The target is an extradiol dioxygenase from a Chloroflexota bacterium.

Target sequence: MSGLISGAHVMIFSRDPEADRTFFKDVLGLDSVDSGAGWLIFALPPTEVGIHPTDEAEHHQLYLLCEDIETTARELAGKGVLLKRPFDEARWGRVTEITLPGGGRIGLYQAKHPLAHRRTESSAAQR

Starting nanobody, numbered sequentially along its chain: QVQLQESGGGLVQAGGSLRLSCAASGNTSSLYIFGWYRQAPGKEREFVAAISSRGITNYADSVKGRFTISRDNAKNTVYLQMNSLKPEDTAVYYCASNYQKYWGQGTQVTVSS

Here is the predicted structure of the unmutated complex.
Amino acid sequence: MSGLISGAHVMIFSRDPEADRTFFKDVLGLDSVDSGAGWLIFALPPTEVGIHPTDEAEHHQLYLLCEDIETTARELAGKGVLLKRPFDEARWGRVTEITLPGGGRIGLYQAKHPLAHRRTESSAAQR
Amino acid sequence: QVQLQESGGGLVQAGGSLRLSCAASGNTSSLYIFGWYRQAPGKEREFVAAISSRGITNYADSVKGRFTISRDNAKNTVYLQMNSLKPEDTAVYYCASNYQKYWGQGTQVTVSS
């Protein structure tokens, strides 16, 4: 990246922001900064963007990535997170949907393709 | 310090109803989510229903249409109205807040056929 873009900022518009922030803070354990008066902004793990065809209205979706959706889903369910079952299966990945406590939904995704930010070998082996 | 206390469990015939209560006490100002979970003998604990501080509700598929979660913010109390009870609803029911951060001690619900 030659400096035109330095990062991405994802907005989730919530009917209950404090409840949704509790999910990101206490379930996902993400670090955050306070942008003022308790408006926490969370650091996401590395991200990628995919462009998928659709015959419906244009829209955006957020998917959290995981290495093993069965293990991740079991752990989240054990913490009381509501997940859509059964998982959707596709050539490109395995997908489910997390219901946020404020009522919105985000995806949970195990890719069956190389990740845009992931090296083919462990980065620990290269240091 | 937060304490959650469930009440309202008991024995009921299939098709009957029960109402569980969960009273929260202590430092409750940061409790944004309340939930009900249940654990039957030999099974893992499972999610039943949750309600956010602004009243947004979520339900497990197995209880949708039969159970209703509600809250009274003035009393710091959360309710679970359980209708059309089935033997498979038999379990210890736990109140929890902020997912699994705070737990009650549980109340037994037994549904006889």
């Amino acid at each position: 990246m030659s400096g035109l873009i330095s990062g991405a900022h994802v907005m989730i518009f919530s009917r209950d922001p404090e409840a949704d922030r509790t999910f990101f803070k206490d379930v996902l354990g993400l670090d955050s900064v306070d942008s003022g008066a308790g408006w926490l902004i969370f650091a996401l793990p590395p991200t990628e963007v995919g462009i998928h065809p659709t015959d419906e209205a244009e829209h955006h979706q957020l998917y959290l990535l995981c290495e093993d959706i069965e293990t991740t889903a079991r752990e989240l369910a054990g913490k009381g997170v509501l997940l859509k079952r059964p998982f959707d299966e596709a050539r490109w990945g395995r997908v489910t949907e997390i219901t946020l406590p404020g009522g919105g939904r985000i995806g949970l995704y195990q890719a069956k393709h190389p990740l845009a930010h992931r090296r083919t070998e462990s980065s620990a082996a290269q240091r | 310090q937060v304490q959650l206390q469930e009440s309202g469990g008991g024995l009921v015939q299939a098709g009957g109803s029960l109402r569980l209560s969960c009273a929260a006490s202590g430092n409750t100002s940061s409790l944004y989510i309340f939930g009900w979970y249940r654990q039957a003998p030999g099974k893992e604990r499972e999610f039943v229903a949750a309600i956010s501080s602004r009243g947004i509700t979520n339900y497990a598929d197995s209880v949708k249409g039969r159970f209703t979660i509600s809250r009274d913010n003035a009393k710091n109390t959360v309710y679970l109205q359980m209708n059309s009870l089935k033997p498979e609803d038999t379990a210890v029911y736990y109140c929890a807040s902020n997912y699994q951060k705070y737990w009650g001690q549980g109340t037994q619900v037994t549904v006889s056929s």

All structures and binding effects here are model predictions, and experiments might show something different.

## Variant 1: I33V+S52G+Y99F

Q: The binder's Ile33, in CDR1, lies against target Ala19, Thr22 and Pro101. Its Ser52, in CDR2, hydrogen-bonds to target Asp16, and its Tyr99, in CDR3, contacts target Phe23, Val27, Gly80, Val81 and Pro101. What does I33V+S52G+Y99F do?

A: The variant is predicted to bind more tightly and becomes the parent, the design on which further edits are made. Val33 keeps Ala19 and Thr22, Gly52 only grazes Asp16 and Ala19, and Phe99 sits against Thr22, Phe23, Val27 and Pro101. Binder Lys101 gains a salt bridge with target Asp26, while binder Tyr37 leaves target Gly80. Removing the tyrosine hydroxyl may suit this largely nonpolar patch, but no single edit can be credited.

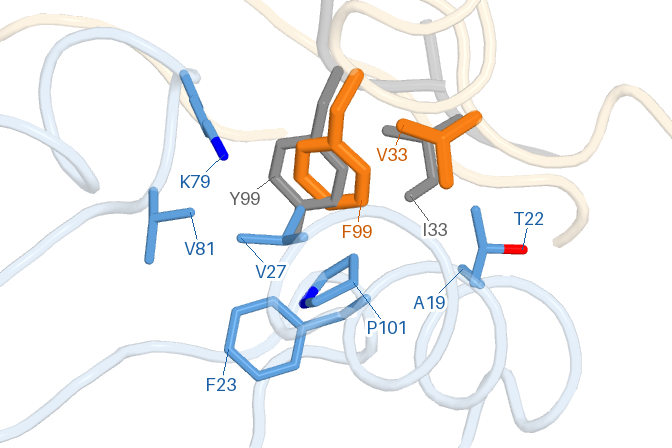
Y99F and I33V near target Ala19, Thr22, Phe23, Val27 and Pro101, with old side chains gray, new ones orange and target residues blue. Only one of the repeated predictions is pictured each time, with dashes for its possible hydrogen bonds; the text goes by what most predictions agree on, which may be fewer bonds.

## Variant 2: F99N

Q: Binder Phe99 rests on target Thr22, Phe23, Val27 and Pro101. How does F99N, which puts a small amide there, fare?

A: Predicted binding is far weaker, so the parent stays. The variant has no reliable placement on the target. Asparagine is probably too small and polar to cover the surface the ring occupied.

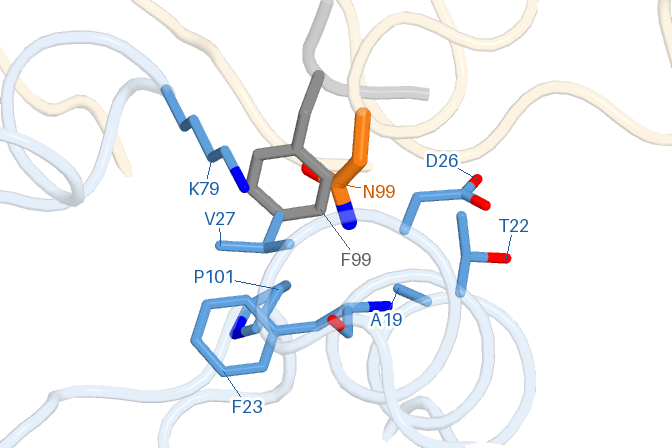
F99N with target Thr22, Phe23, Val27 and Pro101.

## Variant 3: V33E

Q: Binder Val33 touches Ala19 and Thr22 on a target helix. What follows from V33E, which brings in a longer, acidic side chain?

A: This variant is predicted to bind much more weakly and is dropped. No trustworthy complex emerges. A carboxylate here would probably shed water without finding a compensating positive charge.

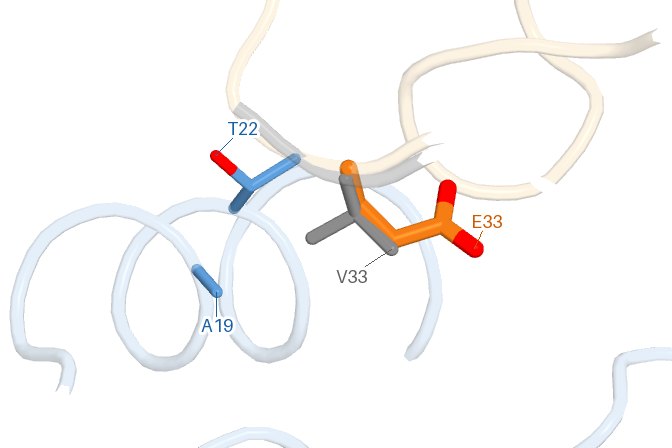
V33E beside target Ala19 and Thr22.

## Variant 4: Y32M

Q: In CDR1, binder Tyr32 leans on target Glu18. What happens when Y32M trades the ring for a flexible chain?

A: The variant is predicted to bind more weakly, and Tyr32 is kept. Met32 still touches Glu18, so the contacts do not explain the loss. A polar group may be preferable beside this charged residue.

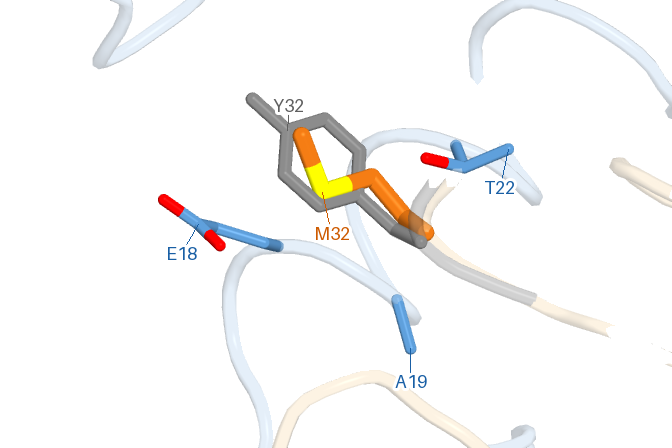
Y32M near target Glu18, Ala19 and Thr22.

## Variant 5: F99P

Q: Binder Phe99 covers the target patch of Thr22, Phe23, Val27 and Pro101. What is the effect of F99P, with its compact, nonpolar ring?

A: Much weaker binding is predicted, leaving the parent in place. The binding geometry becomes uncertain. Proline lacks phenylalanine's reach and restricts the backbone, so it may both vacate the patch and distort CDR3.

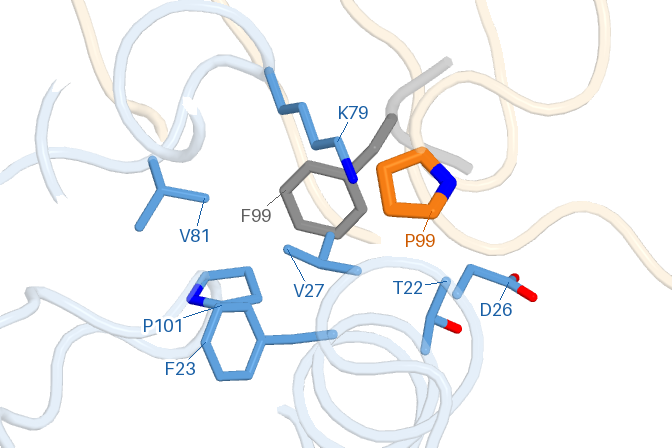
F99P overlaid on the parent's pose, with target Thr22, Phe23, Val27 and Pro101.

## Variant 6: R54D

Q: Binder Arg54, in CDR2, lies against target Asp16 and hydrogen-bonds to it through the backbone. How does reversing the charge with R54D play out?

A: The variant is predicted to bind far more weakly and is set aside. It docks differently, with Asp54 forming a salt bridge to target Arg105. The acidic Asp16 and Glu18 probably disfavor another negative charge at the original site, and a new salt bridge need not mean a better interface.

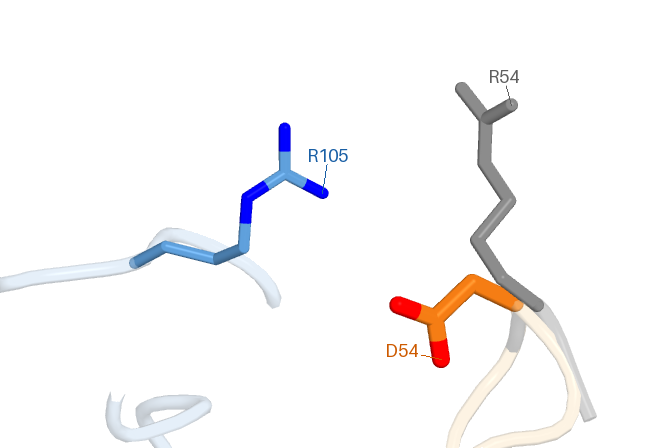
R54D and target Arg105, with the parent overlaid on the variant's pose.

## Variant 7: R54K+N98I+F99R

Q: Binder Arg54 meets target Asp16. In CDR3, Asn98 touches target Thr22, and Phe99 contacts target Thr22, Phe23, Val27 and Pro101. What comes of R54K+N98I+F99R?

A: Together the edits are predicted to weaken binding greatly, and none is carried forward. The variant finds no convincing position. A charge on the nonpolar patch under residue 99 is a plausible cause, though the three effects cannot be separated.

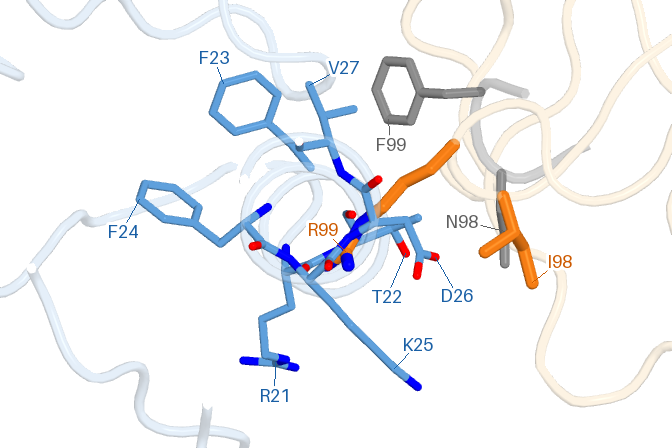
F99R and N98I overlaid on the parent's pose, near target Thr22, Phe23, Asp26 and Val27.

## Variant 8: Y59T

Q: Binder Tyr59, in CDR2, just brushes target Leu82. What does the smaller side chain of Y59T do?

A: Tighter binding is predicted, and this variant becomes the parent. Thr59 makes no lasting contact with the target, so contacts do not account for the gain. Threonine favors β-strands and might help position its neighbors, but that is conjecture.

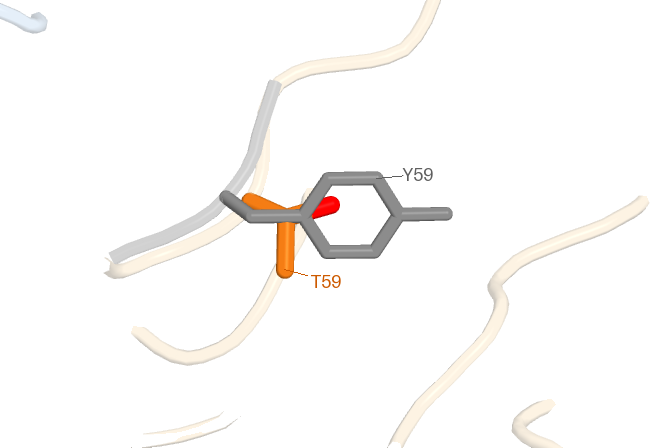
Y59T, with no target residue close enough to be drawn.

## Variant 9: R54Y

Q: In this parent, binder Arg54 hydrogen-bonds to the backbone of target Arg15, keeps its contacts with Asp16 and forms a salt bridge with Glu18. How does R54Y compare?

A: It is predicted to bind much more weakly, so Arg54 remains. No dependable pose is found. Tyrosine is uncharged, and the result suggests, as with aspartate, that this acidic stretch of the target prefers arginine's positive charge and hydrogen-bond donors.

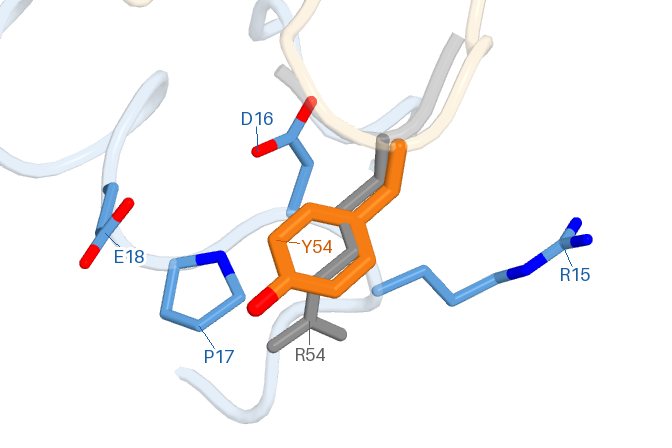
R54Y alongside target Arg15, Asp16, Pro17 and Glu18.

## Variant 10: I56Q

Q: Binder Ile56, in CDR2, nestles against Arg15 and Gly102 on two target loops. What happens with the polar side chain of I56Q?

A: The prediction is for far weaker binding, and the edit is discarded. The variant's placement is unresolved. Isoleucine probably fits against the nonpolar portions of those residues in a way that flexible, polar glutamine cannot.

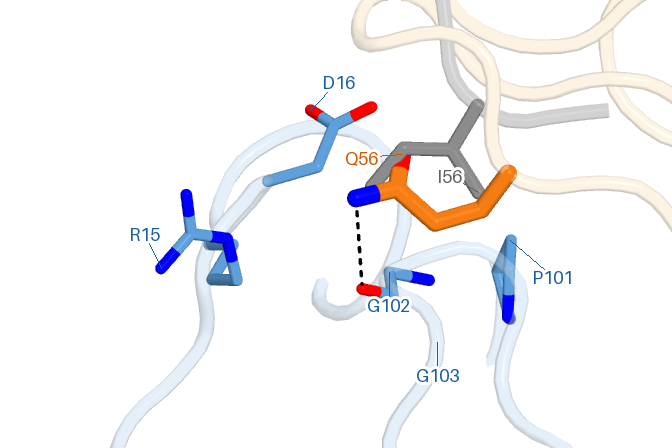
I56Q near target Arg15, Pro101 and Gly102.

## Variant 11: Y32R+N98Q+F99D

Q: Binder Tyr32 touches target Glu18, and binder Asn98 touches target Thr22. Phe99 in this parent contacts target Thr22, Phe23, Val27, Val81 and Pro101. Where does Y32R+N98Q+F99D lead?

A: The combination is predicted to bind far more weakly, and the parent is unchanged. No credible arrangement of the two proteins appears. Aspartate on the hydrophobic patch would fit the earlier losses at position 99, but the other edits may contribute too.

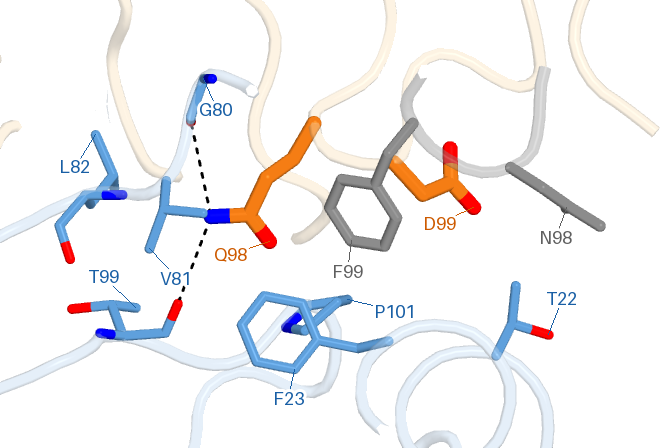
F99D and N98Q with target Thr22, Phe23, Val81 and Pro101.

## Variant 12: V33A

Q: Binder Val33 sits against target Ala19 and Thr22. What is the result of V33A, which stays nonpolar but is smaller?

A: Predicted binding weakens sharply, so Val33 is retained. The complex can no longer be modelled with confidence. Alanine probably leaves a gap against the helix. Taken with V33E, this suggests that the position needs both nonpolar character and enough bulk.

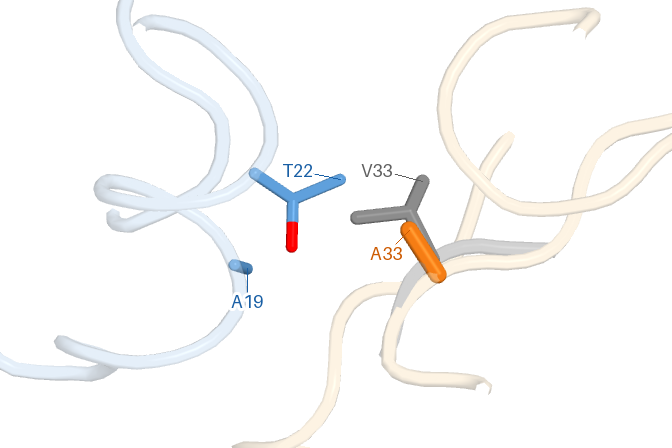
V33A overlaid on the parent's pose, beside target Ala19 and Thr22.

## Variant 13: F99L

Q: Binder Phe99 spans target Thr22, Phe23, Val27, Val81 and Pro101. How does F99L, a sizeable aliphatic replacement, fare?

A: This variant is predicted to bind much more weakly and is not kept. Leu99 holds on to only Phe23 and Val27. Binder Tyr32 now touches target Thr22, and binder Asn58 hydrogen-bonds to the backbone of target Pro101, but these additions do not compensate. The patch seems to need a broad aromatic ring as well as hydrophobicity.

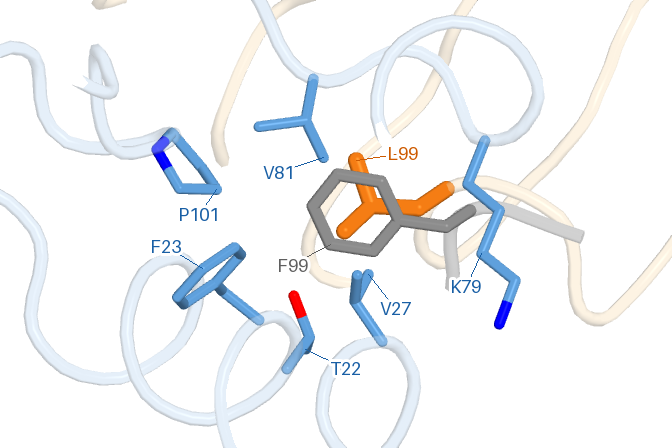
F99L among target Thr22, Phe23, Val27, Val81 and Pro101.

## Variant 14: G55D

Q: Binder Gly55, in CDR2, has only a glancing contact with target Asp16. What does adding an acidic side chain with G55D do?

A: Binding is predicted to be far weaker, and the parent stands. Asp55 has no stable partner on the target. Binder Arg54 comes close to the like-charged target Arg15, and binder Val33 loses target Thr22. The loop may depend on glycine's backbone freedom, or the new charge may be repelled by Asp16.

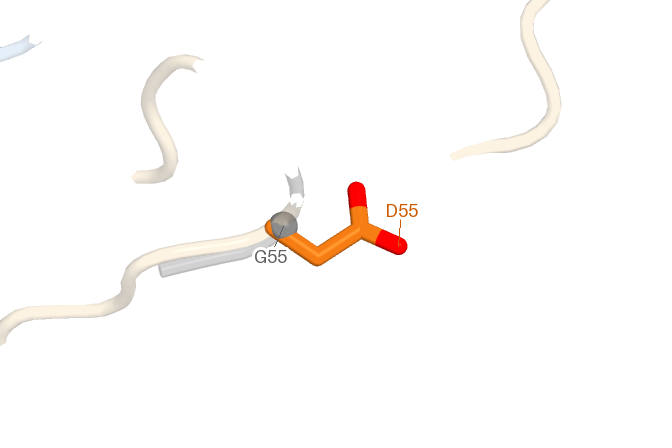
G55D, with the parent overlaid on the variant's pose and no target residue close enough to be drawn.

## Variant 15: N58W

Q: Binder Asn58, in CDR2, rests against Leu82 in a target loop. What follows when N58W installs a large aromatic side chain?

A: The variant is predicted to bind more tightly and takes over as the parent. Trp58 keeps Leu82, reaches target Pro101 and hydrogen-bonds to the backbone of target Gly80. The indole probably suits this spot because it offers a wide nonpolar face together with a hydrogen-bond donor.

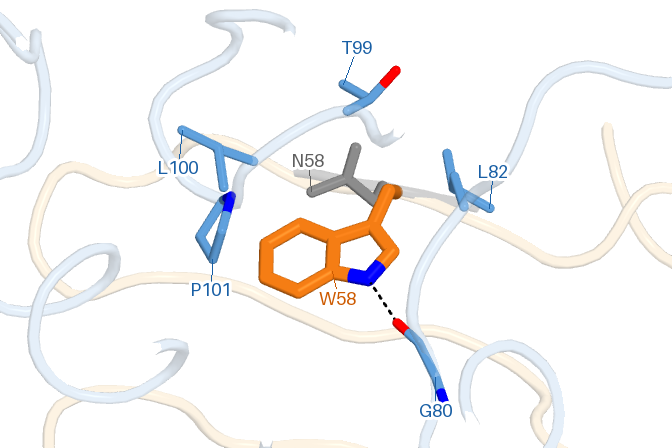
N58W with target Gly80, Leu82 and Pro101.

## Variant 16: F99P

Q: With Trp58 in the binder, Phe99 contacts target Thr22, Phe23, Val27 and Pro101. How does F99P behave in this background?

A: Once again it is predicted to bind far more weakly, and Phe99 stays. There is no well-defined pose. The added contacts of Trp58 apparently cannot make up for losing the aromatic ring and constraining CDR3.

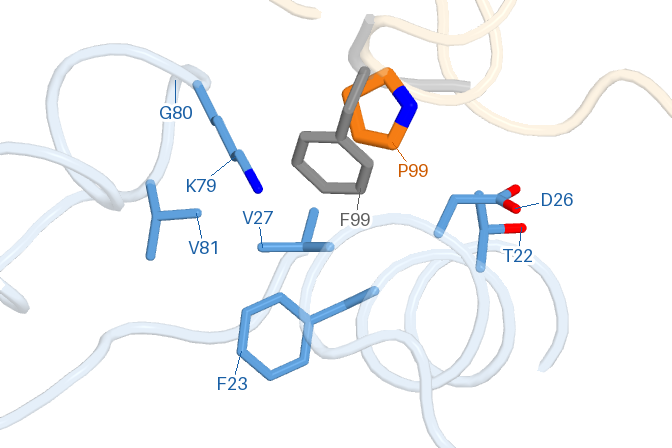
F99P overlaid on the parent's pose, near target Thr22, Phe23, Val27 and Val81.

## Variant 17: Y32N

Q: Binder Tyr32 still lies against target Glu18. What is the effect of Y32N, which is smaller and polar?

A: Predicted binding is about the same, so the parent is kept. Asn32 maintains the Glu18 contact and hydrogen-bonds to target Thr22. Meanwhile, binder Arg54 exchanges its hydrogen bond to the backbone of target Arg15 for a salt bridge with Glu18. These changes may cancel out. Since asparagine is tolerated and methionine is less so, polarity may matter more here than size.

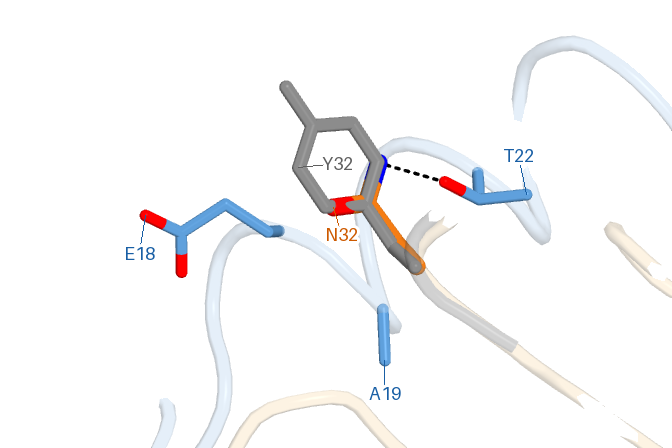
Y32N beside target Glu18, Ala19 and Thr22.

## Variant 18: W58K

Q: Binder Trp58 lies on target Leu82 and Pro101 and hydrogen-bonds to the backbone of Gly80. What comes of W58K, a long, positively charged replacement?

A: Much weaker binding is predicted, and the edit is left behind. Lys58 merely skims target Gly80, Leu82 and Thr99, although binder Arg54 gains a salt bridge with target Glu18. Lysine probably offers too little nonpolar surface, and it finds no acidic partner here.

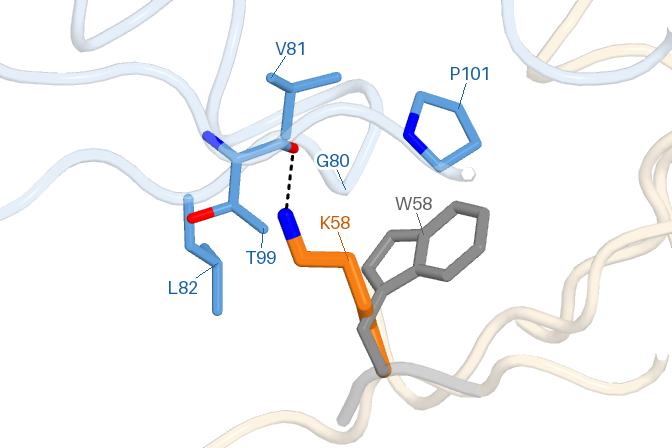
W58K near target Gly80, Leu82, Thr99 and Pro101.

## What the predictions favor

The best design is variant 15, which carries I33V+S52G+N58W+Y59T+Y99F. It is predicted to bind far more tightly than the starting nanobody, with a confidently modelled interface.

Final sequence: QVQLQESGGGLVQAGGSLRLSCAASGNTSSLYVFGWYRQAPGKEREFVAAIGSRGITWTADSVKGRFTISRDNAKNTVYLQMNSLKPEDTAVYYCASNFQKYWGQGTQVTVSS

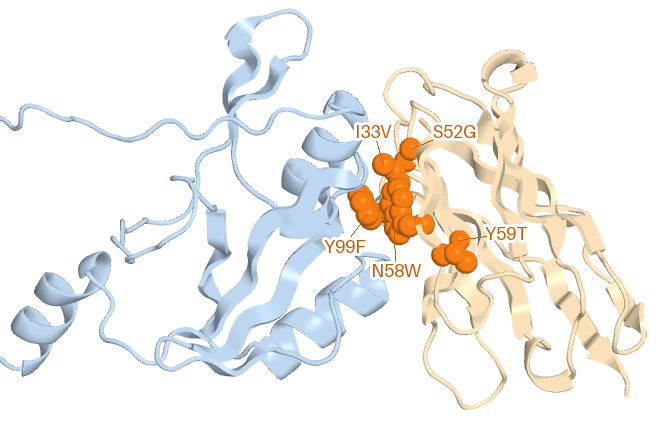
The whole final complex, with the target pale blue, the binder pale orange and the side chains that differ from the start as orange spheres.

The predictions favor aromatic side chains at two binder positions. Phe99 covers target Thr22, Phe23, Val27 and Pro101, while Trp58 lies on target Leu82 and Pro101 and bonds to the Gly80 backbone. Medium, branched, nonpolar side chains suit position 33, against target Ala19 and Thr22, and position 56, against target Arg15 and Gly102.

Near target Asp16, the binder does best keeping Arg54 and Gly55. Position 32 accepts tyrosine or asparagine, and threonine is preferred to tyrosine at 59 despite making no steady contact. Other modelled links, never tested by direct edits, join binder Ser53 to target Asp16, Tyr37 to Lys79, Phe47 to Gly80, Gln100 to Gly78 and Lys79, and Lys101 to Asp26.

The changes to avoid are a nonaromatic residue at 99, a tiny or acidic one at 33, glutamine at 56, lysine at 58, methionine at 32, tyrosine at 54, and negative charge at 54 or 55.